An antibody Fv against a mycobacterial DUF3562 protein

The starting design was an antibody Fv set against a largely helical site on a DUF3562 domain-containing protein from Mycobacteriaceae. The structures here were modeled rather than measured, so every effect on binding should be read as a prediction.

Target: MNDSTTGRGVGATERRLIEQLVDRLVDRFPGLDPVTVRWVVGEIHARYDGRPVREYIPLFVERHAFAELERLSATAETRAATA

Starting design: VH: QVQLVQSGAEVKKPGSSVKVSCKASGGNFSKLIIGWVRQAPGQGLEWVGSVYARNGNTNYARKFQGRVTITADKSSNIAYMELTSLRFEDTAVYYCAREDVRLIFSSPNHVILFLDVWGQGTTVTVSS VL: QSALTQPPSASGSPGQSVTISCTGTYNDVGFYSPVSWYQQHAGKVPKLMIFEDSERPSGVPDRFSGSKSGNTASLTVSGLQAEDEADYYCSSANFRLRIFVFGGGTKLTVL

The predicted pose of the binder on its target:
Amino acid sequence: MNDSTTGRGVGATERRLIEQLVDRLVDRFPGLDPVTVRWVVGEIHARYDGRPVREYIPLFVERHAFAELERLSATAETRAATA
Amino acid sequence: QVQLVQSGAEVKKPGSSVKVSCKASGGNFSKLIIGWVRQAPGQGLEWVGSVYARNGNTNYARKFQGRVTITADKSSNIAYMELTSLRFEDTAVYYCAREDVRLIFSSPNHVILFLDVWGQGTTVTVSS
Amino acid sequence: QSALTQPPSASGSPGQSVTISCTGTYNDVGFYSPVSWYQQHAGKVPKLMIFEDSERPSGVPDRFSGSKSGNTASLTVSGLQAEDEADYYCSSANFRLRIFVFGGGTKLTVL
């Protein structure tokens, strides 16, 4: 895959799986801004840029993104309760 | 496909308030971010703010903080923008638009935010 | 005053190429979103023409292309046609501050 203008080394299947993951996480964390959810997923996914073996990347991204979004969701609830 | 239809034109006096509505159809309203953009006669586009319909969270341009309230009513699929303490310079066409956000697979940036579906606009005229 | 600077006008003859620039002056800490471009004919609603610096939505002719170099994004209209006469706006967002901005707009005239 040429990643100079499009792909970025990320195939169509990987993109679809990551997009599906984002949709699930937006639904799972309704108190978070959907821009924030996508940004978190994108930041975590970028840690795997340049990796030659990509088969398990969506699984790793899901685990890490879920943990971070749980943390952000708990923080948002605390701020709302003290406002 | 998502469609946005806005309320009709308003004529208001200085010091009063206006509340413009934006009815969404053809999609899942609770997943929408509805933004508001205005355009004074002969001028450019100016972003006012947005609301995430699911939870009601808003973001406002600094210029409008304190005078604008943007809300979303999930039961009717209508977003509202209310602007108070109207001045002559608030005369403009007010658009609602869907703020779509997509993941991008680019090292320096991870998301793109853009306005892909627009309402027809609501003309608000402030005159004495 | 806009944080994105565009020339107030641009012009070209049918069949030529015209490039409209959009230069960012963001001073906020955080990341900078890719640029989007909007076309607005007189009396009409704006229409998304380019997102993600260079991507075209379905239905936008391929003679509209976008690019970015450094702090400047560009919209190029090749094979200029009379219906391309419109105002063109760039836009971007700062996700850390959660703000969205438009450029001041460029009036494109087809001679």
């Amino acid at each position: 895959m040429n990643d100079s203008t499009t792909g970025r080394g990320v195939g169509a299947t990987e993109r679809r799986l990551i997009e599906q993951l984002v949709d699930r996480l937006v639904d799972r964390f309704p108190g978070l801004d959907p821009v924030t959810v996508r940004w978190v997923v994108g930041e975590i996914h970028a840690r795997y840029d340049g990796r030659p073996v990509r088969e398990y990347i969506p699984l790793f991204v899901e685990r890490h993104a879920f943990a971070e979004l749980e943390r952000l969701s708990a923080t948002a609830e605390t701020r709302a309760a003290t406002a | 496909q998502v469609q946005l239809v806005q309320s009709g034109a308003e004529v208001k006096k200085p010091g009063s308030s206006v509340k413009v509505s934006c009815k969404a159809s053809g999609g899942n309203f609770s997943k929408l971010i509805i933004g508001w953009v205005r355009q004074a006669p002969g001028q450019g586009l100016e972003w006012v703010g947005s609301v995430y319909a699911r939870n009601g969270n808003t973001n406002y341009a600094r210029k409008f903080q304190g005078r604008v309230t943007i809300t979303a009513d999930k039961s009717s699929n209508i977003a509202y923008m209310e602007l108070t303490s109207l001045r002559f310079e608030d005369t403009a066409v007010y658009y609602c638009a869907r703020e779509d956000v997509r993941l991008i697979f680019s090292s320096p940036n991870h998301v793109i935010l853009f306005l892909d579906v627009w309402g027809q606009g609501t003309t608000v005229t402030v005159s004495s | 005053q806009s944080a994105l600077t565009q020339p107030p006008s641009a012009s070209g003859s049918p069949g030529q190429s015209v490039t409209i620039s959009c230069t960012g002056t963001y001073n906020d800490v955080g990341f900078y979103s890719p640029v989007s471009w909007y076309q607005q004919h007189a009396g009409k609603v704006p229409k998304l023409m380019i997102f993600e610096d260079s991507e075209r939505p379905s239905g936008v002719p391929d003679r509209f292309s976008g690019s970015k170099s450094g702090n400047t994004a560009s919209l190029t209209v090749s094979g200029l046609q009379a219906e391309d006469e419109a105002d063109y706006y760039c836009s971007s967002a700062n996700f850390r501050l959660r703000i969205f901005v438009f450029g001041g707009g460029t009036k494109l005239t087809v001679l």

Residues are numbered sequentially along each chain. Antibody residues are labeled heavy or light, and the rest belong to the target.

Heavy I33 and Y52 rested on P34. In CDR-H2, heavy R54 formed a salt bridge with D27 and lay against P30, while heavy N55 hydrogen-bonded to the backbone of P30 and G31. The long CDR-H3 ran along the helices, with heavy V101 on V35 and R38, heavy V111 on R38 and W39, heavy H110 at W39, G42 and E43, and heavy F105 among V10, R15, I18 and H45. Light F31 met W39, light F95 met V35, and light R98 paired with D33. This design was the first baseline.

1. Light F31Y/E55K was predicted to destabilize the complex severely. Light F31, in CDR-L1, had lain against W39, whereas light E55, in CDR-L2, had no consistent contact with the target. The variant could not be placed reliably, so this design alone could not say whether the added hydroxyl, the charge reversal or both were responsible. The baseline stayed.

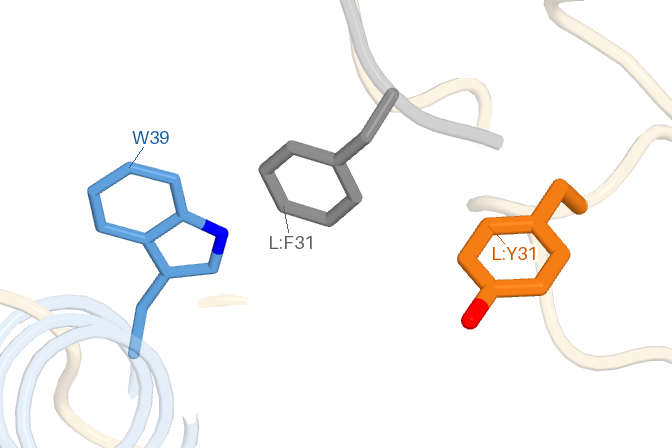
Light F31Y near W39, with the variant laid onto the earlier pose and, as in all close-ups, the old side chain gray, the new one orange and target residues blue. Dashes in these pictures mark polar contacts in a single prediction; the text follows the consensus of the predictions, so the two can differ.

2. With heavy H110I, computed binding went up. The histidine in CDR-H3 had touched W39, G42 and E43 and hydrogen-bonded to the G42 backbone. Isoleucine made no lasting contact of its own, but heavy N109 took over the backbone hydrogen bond, and both it and heavy L103 settled against G42. The benefit was probably indirect, with the loop reseating on the helix where glycine leaves room for a close approach. This became the baseline.

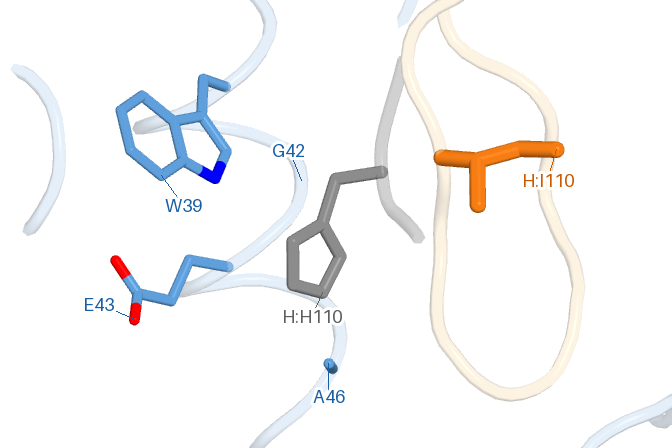
Heavy H110I with target residues W39, G42, E43 and A46.

3. Light F95Y left computed binding essentially unchanged. In the baseline this CDR-L3 phenylalanine now lay against W39, while the tyrosine only grazed V35. Elsewhere, heavy R54 gained a hydrogen bond to the V26 backbone and heavy N55 moved against G31. Those gains may have offset the lost ring contact, and the mutation was not kept.

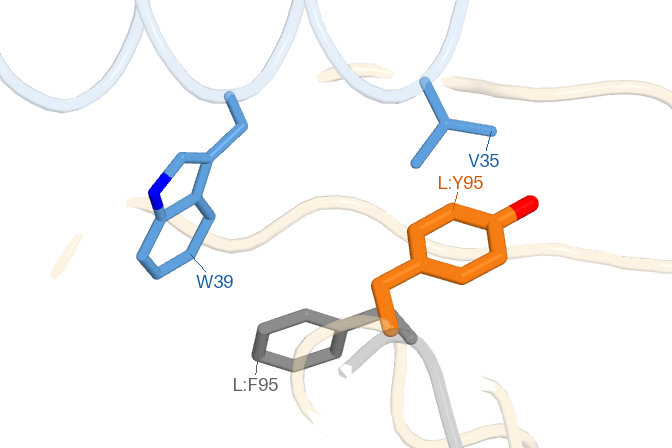
Light F95Y with target residues V35 and W39.

4. Heavy Y52L/N57L sent computed binding sharply down. In CDR-H2, heavy Y52 had covered D33 and P34, and heavy N57 had just reached G31. No dependable pose emerged for the variant. Aromatic rings stack well on proline, so losing the tyrosine is a plausible cause, but the two mutations were not separated. Both were dropped.

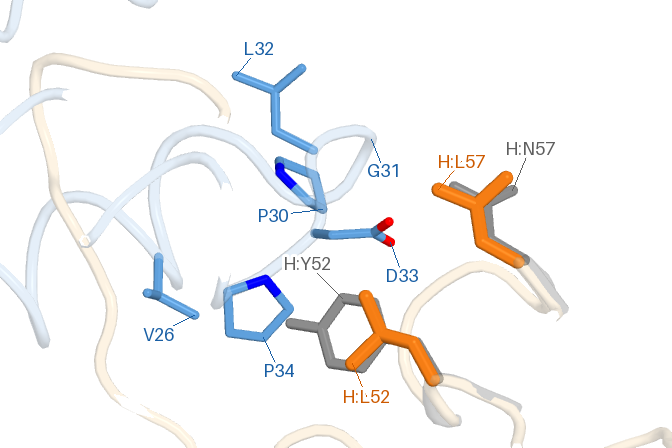
Heavy Y52L/N57L, laid onto the earlier pose, with target residues V26, P30, G31, L32, D33 and P34.

5. Heavy N55M/L103V was predicted to destabilize the complex greatly. Heavy N55 had hydrogen-bonded to the backbone of P30 and G31, and heavy L103 had lain across R38 and G42. Methionine cannot replace the amide's hydrogen bonding, and valine has less reach than leucine. Either could have mattered, but the variant's position was too uncertain to tell, and the baseline held.

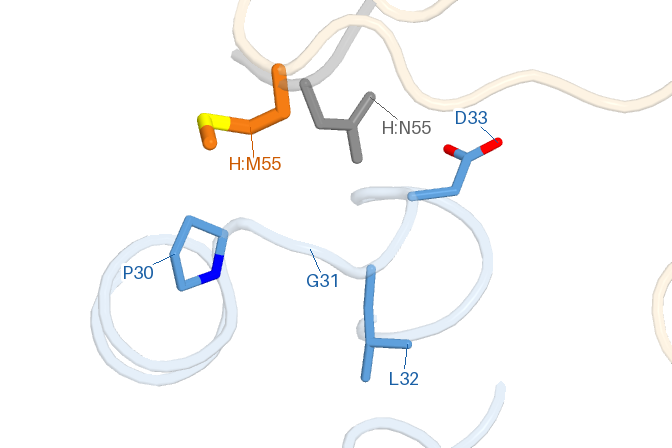
Heavy N55M with target residues P30, G31, L32 and D33.

6. Heavy S107P with light R96K was predicted to stabilize the complex. In CDR-H3, the serine had brushed T6, and the proline instead brushed D49. In CDR-L3, the arginine had made no persistent contact, whereas the lysine lay against W39. Proline may have stiffened the loop, and lysine's long aliphatic stem suits a tryptophan face, though neither mutation could be credited alone. Both entered the baseline.

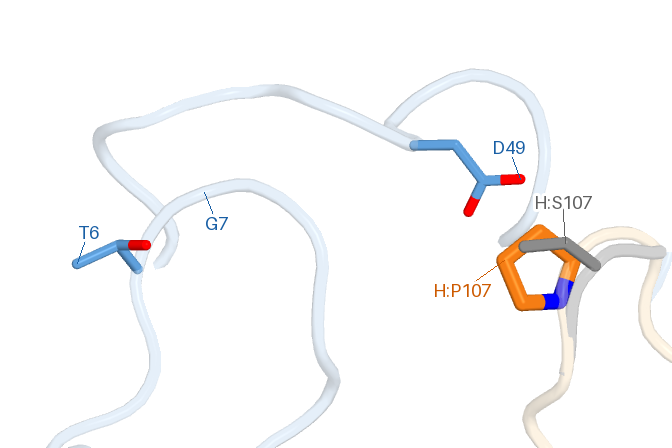
Heavy S107P with target residues T6, G7 and D49.

7. Computed binding fell steeply with heavy P107G and light I99V. Glycine lost the proline's faint contact with D49, and light position 99, in CDR-L3, did not engage the target with either side chain. The Fv shifted on the target, and light R98 no longer lay against D33. A looser CDR-H3 or altered support within CDR-L3 could have caused the movement. Neither mutation was retained.

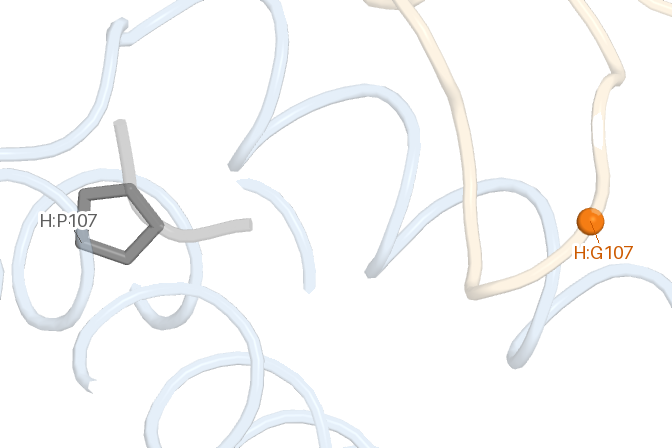
Heavy P107G, with the previous binder laid onto the new pose and no target residue near enough to draw.

8. Heavy P107G by itself was predicted to destabilize the complex strongly. The marginal contact with D49 disappeared again, which seems too little to explain so large an effect. More likely, proline held the loop in a useful shape that flexible glycine could not maintain. This mutation was thus enough for a large loss without light I99V, and the proline stayed.

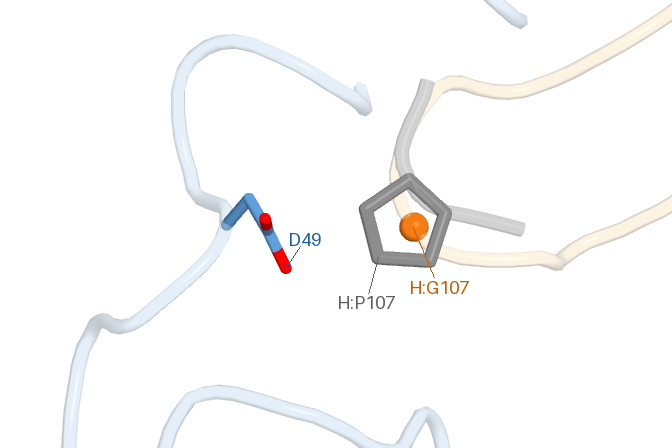
Heavy P107G with target residue D49.

9. Heavy N57K made no appreciable difference to computed binding. Asparagine and lysine both only skimmed G31. This CDR-H2 position appeared to lie at the rim of the interface, where a longer, charged side chain could be accommodated without finding a partner. The baseline kept its asparagine.

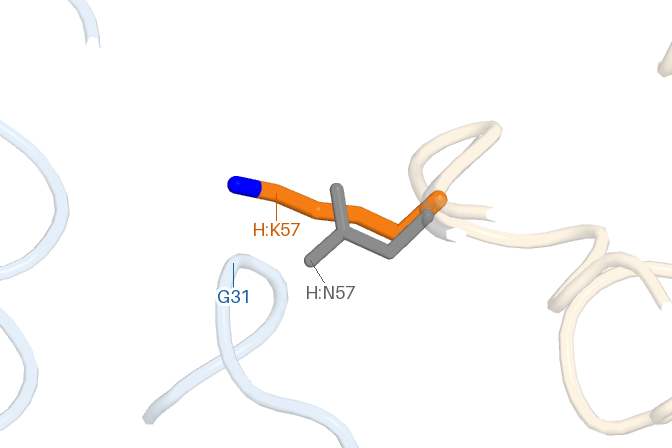
Heavy N57K with target residue G31.

10. For heavy P107G together with light E55K, computed binding went far down. Glycine remained in glancing contact with D49 and also skimmed A46, while light position 55 had no regular contact before or after. The contacts explained little. Since heavy P107G alone had already caused a large drop, the lysine's share was unclear, and neither was adopted.

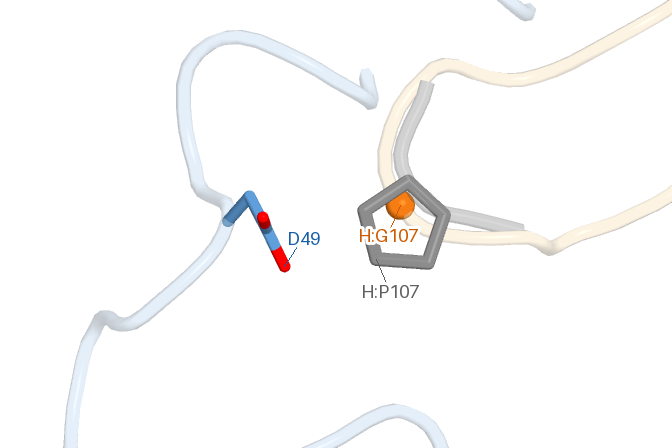
Heavy P107G with target residue D49.

11. Heavy F105L raised computed binding. Leucine kept the phenylalanine's contacts with V10, R15, I18 and H45, and its backbone added a hydrogen bond to R15. Along CDR-H3, heavy L103 gained contact with R38 and V41, and heavy P107 settled firmly against D49. The smaller hydrophobic side chain apparently fitted the same pocket while letting the loop sit closer. This design became the baseline.

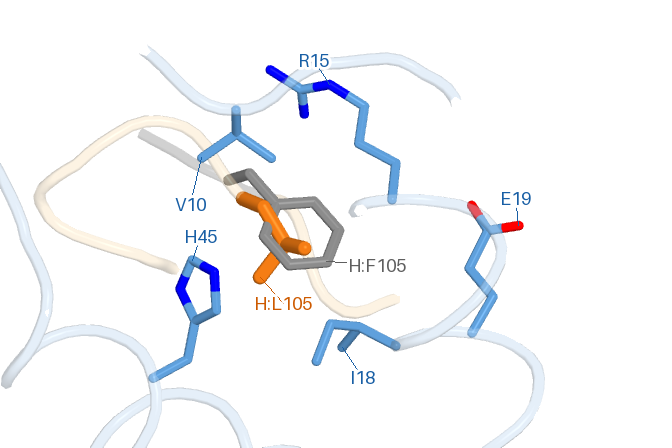
Heavy F105L with target residues V10, R15, I18, E19 and H45.

12. Heavy L113W was predicted to destabilize the complex substantially. The leucine, late in CDR-H3, had only just reached V35, and tryptophan made no sustained contact at all. Heavy Y52 gained contact with V26, but heavy R54 came away from P30. The bulky ring may have disturbed packing among the antibody's own loops, with effects reaching CDR-H2. It was not kept.

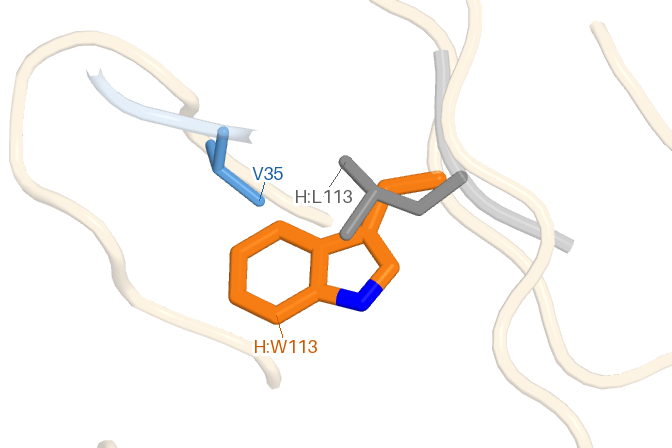
Heavy L113W with target residue V35.

13. Heavy P107G, now on the baseline containing heavy L105, lowered computed binding. The proline's firm contact with D49 dwindled to a slight touch with glycine. The penalty was smaller than before, perhaps because the better-seated leucine helped hold the loop, but it still pointed to a preference for rigidity here. The baseline was unchanged.

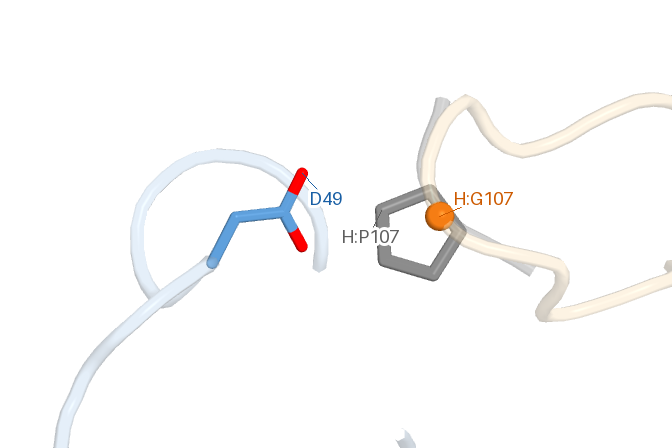
Heavy P107G with target residue D49.

14. Light E55K alone brought computed binding down heavily. Neither glutamate nor lysine made a consistent contact with the target, yet the Fv took up a different pose. Direct contacts did not account for this, although reversing the charge may have altered the electrostatics or the support of neighboring loops. This mutation could therefore have contributed to the losses in designs 1 and 10. The glutamate remained.

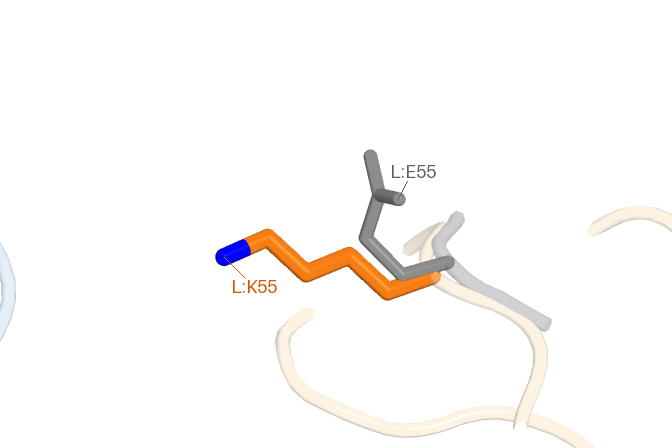
Light E55K, with the previous binder laid onto the new pose and no target residue near enough to draw.

15. Heavy N109H was predicted to destabilize the complex. The asparagine had nestled against G42, hydrogen-bonding to its backbone and to H45. Histidine instead contacted A46 and hydrogen-bonded to D49. Heavy V111 and light F95 gained contact with V35, but heavy L105 lost its backbone bond to R15 and heavy P107 slipped off D49. The larger ring seemed to move the loop out of register, and the baseline was retained.

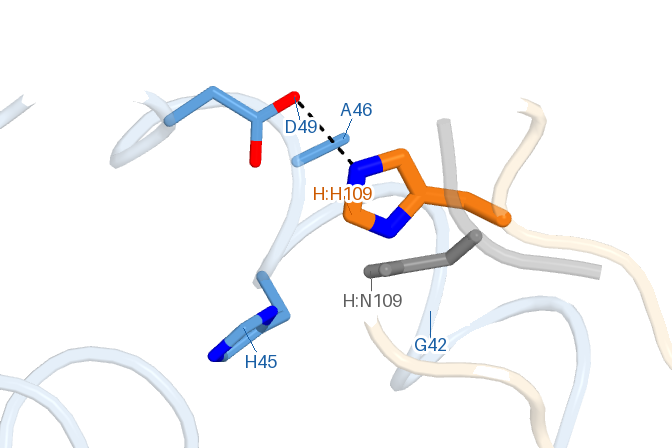
Heavy N109H with target residues G42, H45, A46 and D49.

16. Light F95Y, on the current baseline, left computed binding about level. This time both rings lay against W39, so the hydroxyl appeared to be tolerated without adding anything. The phenylalanine was kept.

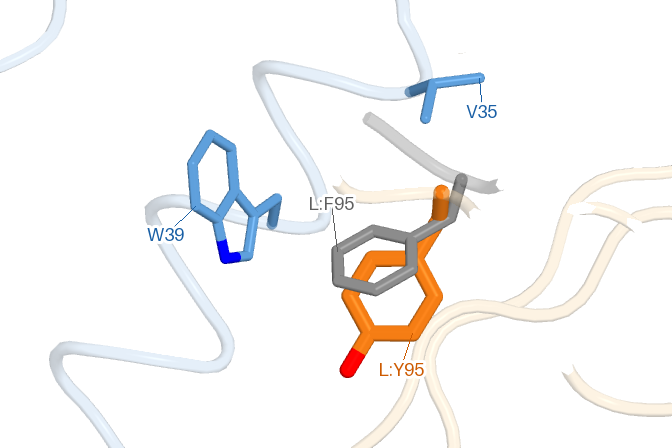
Light F95Y with target residues V35 and W39.

The best design overall was design 11, carrying heavy F105L/S107P/H110I and light R96K. Its computed binding was far above that of the start, and its interface was modeled with confidence.

Final design: VH: QVQLVQSGAEVKKPGSSVKVSCKASGGNFSKLIIGWVRQAPGQGLEWVGSVYARNGNTNYARKFQGRVTITADKSSNIAYMELTSLRFEDTAVYYCAREDVRLILSPPNIVILFLDVWGQGTTVTVSS VL: QSALTQPPSASGSPGQSVTISCTGTYNDVGFYSPVSWYQQHAGKVPKLMIFEDSERPSGVPDRFSGSKSGNTASLTVSGLQAEDEADYYCSSANFKLRIFVFGGGTKLTVL

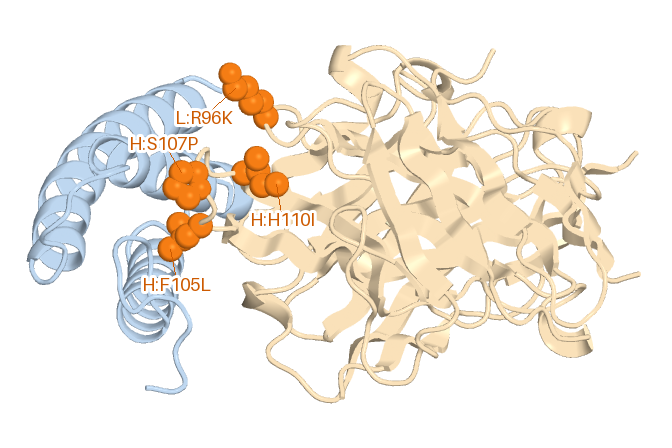
The whole final complex, with the target pale blue, the binder pale orange and the side chains that differ from the start shown as orange spheres.

For this target, the predictions favor a well-shaped CDR-H3 lying close along the helices. That means leucine over phenylalanine at heavy 105 in the V10, R15, I18 and H45 pocket, proline at heavy 107 beside D49, and a compact amide at heavy 109 for G42 and H45. Isoleucine is preferred to histidine at heavy 110, apparently for how it seats its neighbors. Aliphatic heavy V101, L103 and V111 cover the stretch from V35 to G42, while W39 also takes light K96 and either phenylalanine or tyrosine at light 95.

At the other end of the site, the favored models keep heavy I33 and Y52 on P34, heavy N55 bonded to the P30 and G31 backbone, and arginines at heavy 54 and light 98 paired with D27 and D33, though none of these was tested alone. The predictions argue against glycine at heavy 107, histidine at heavy 109, tryptophan at heavy 113 and lysine at light 55. Several of those positions made little or no direct contact, so residues that may shape the loops deserve as much care as those that meet the target.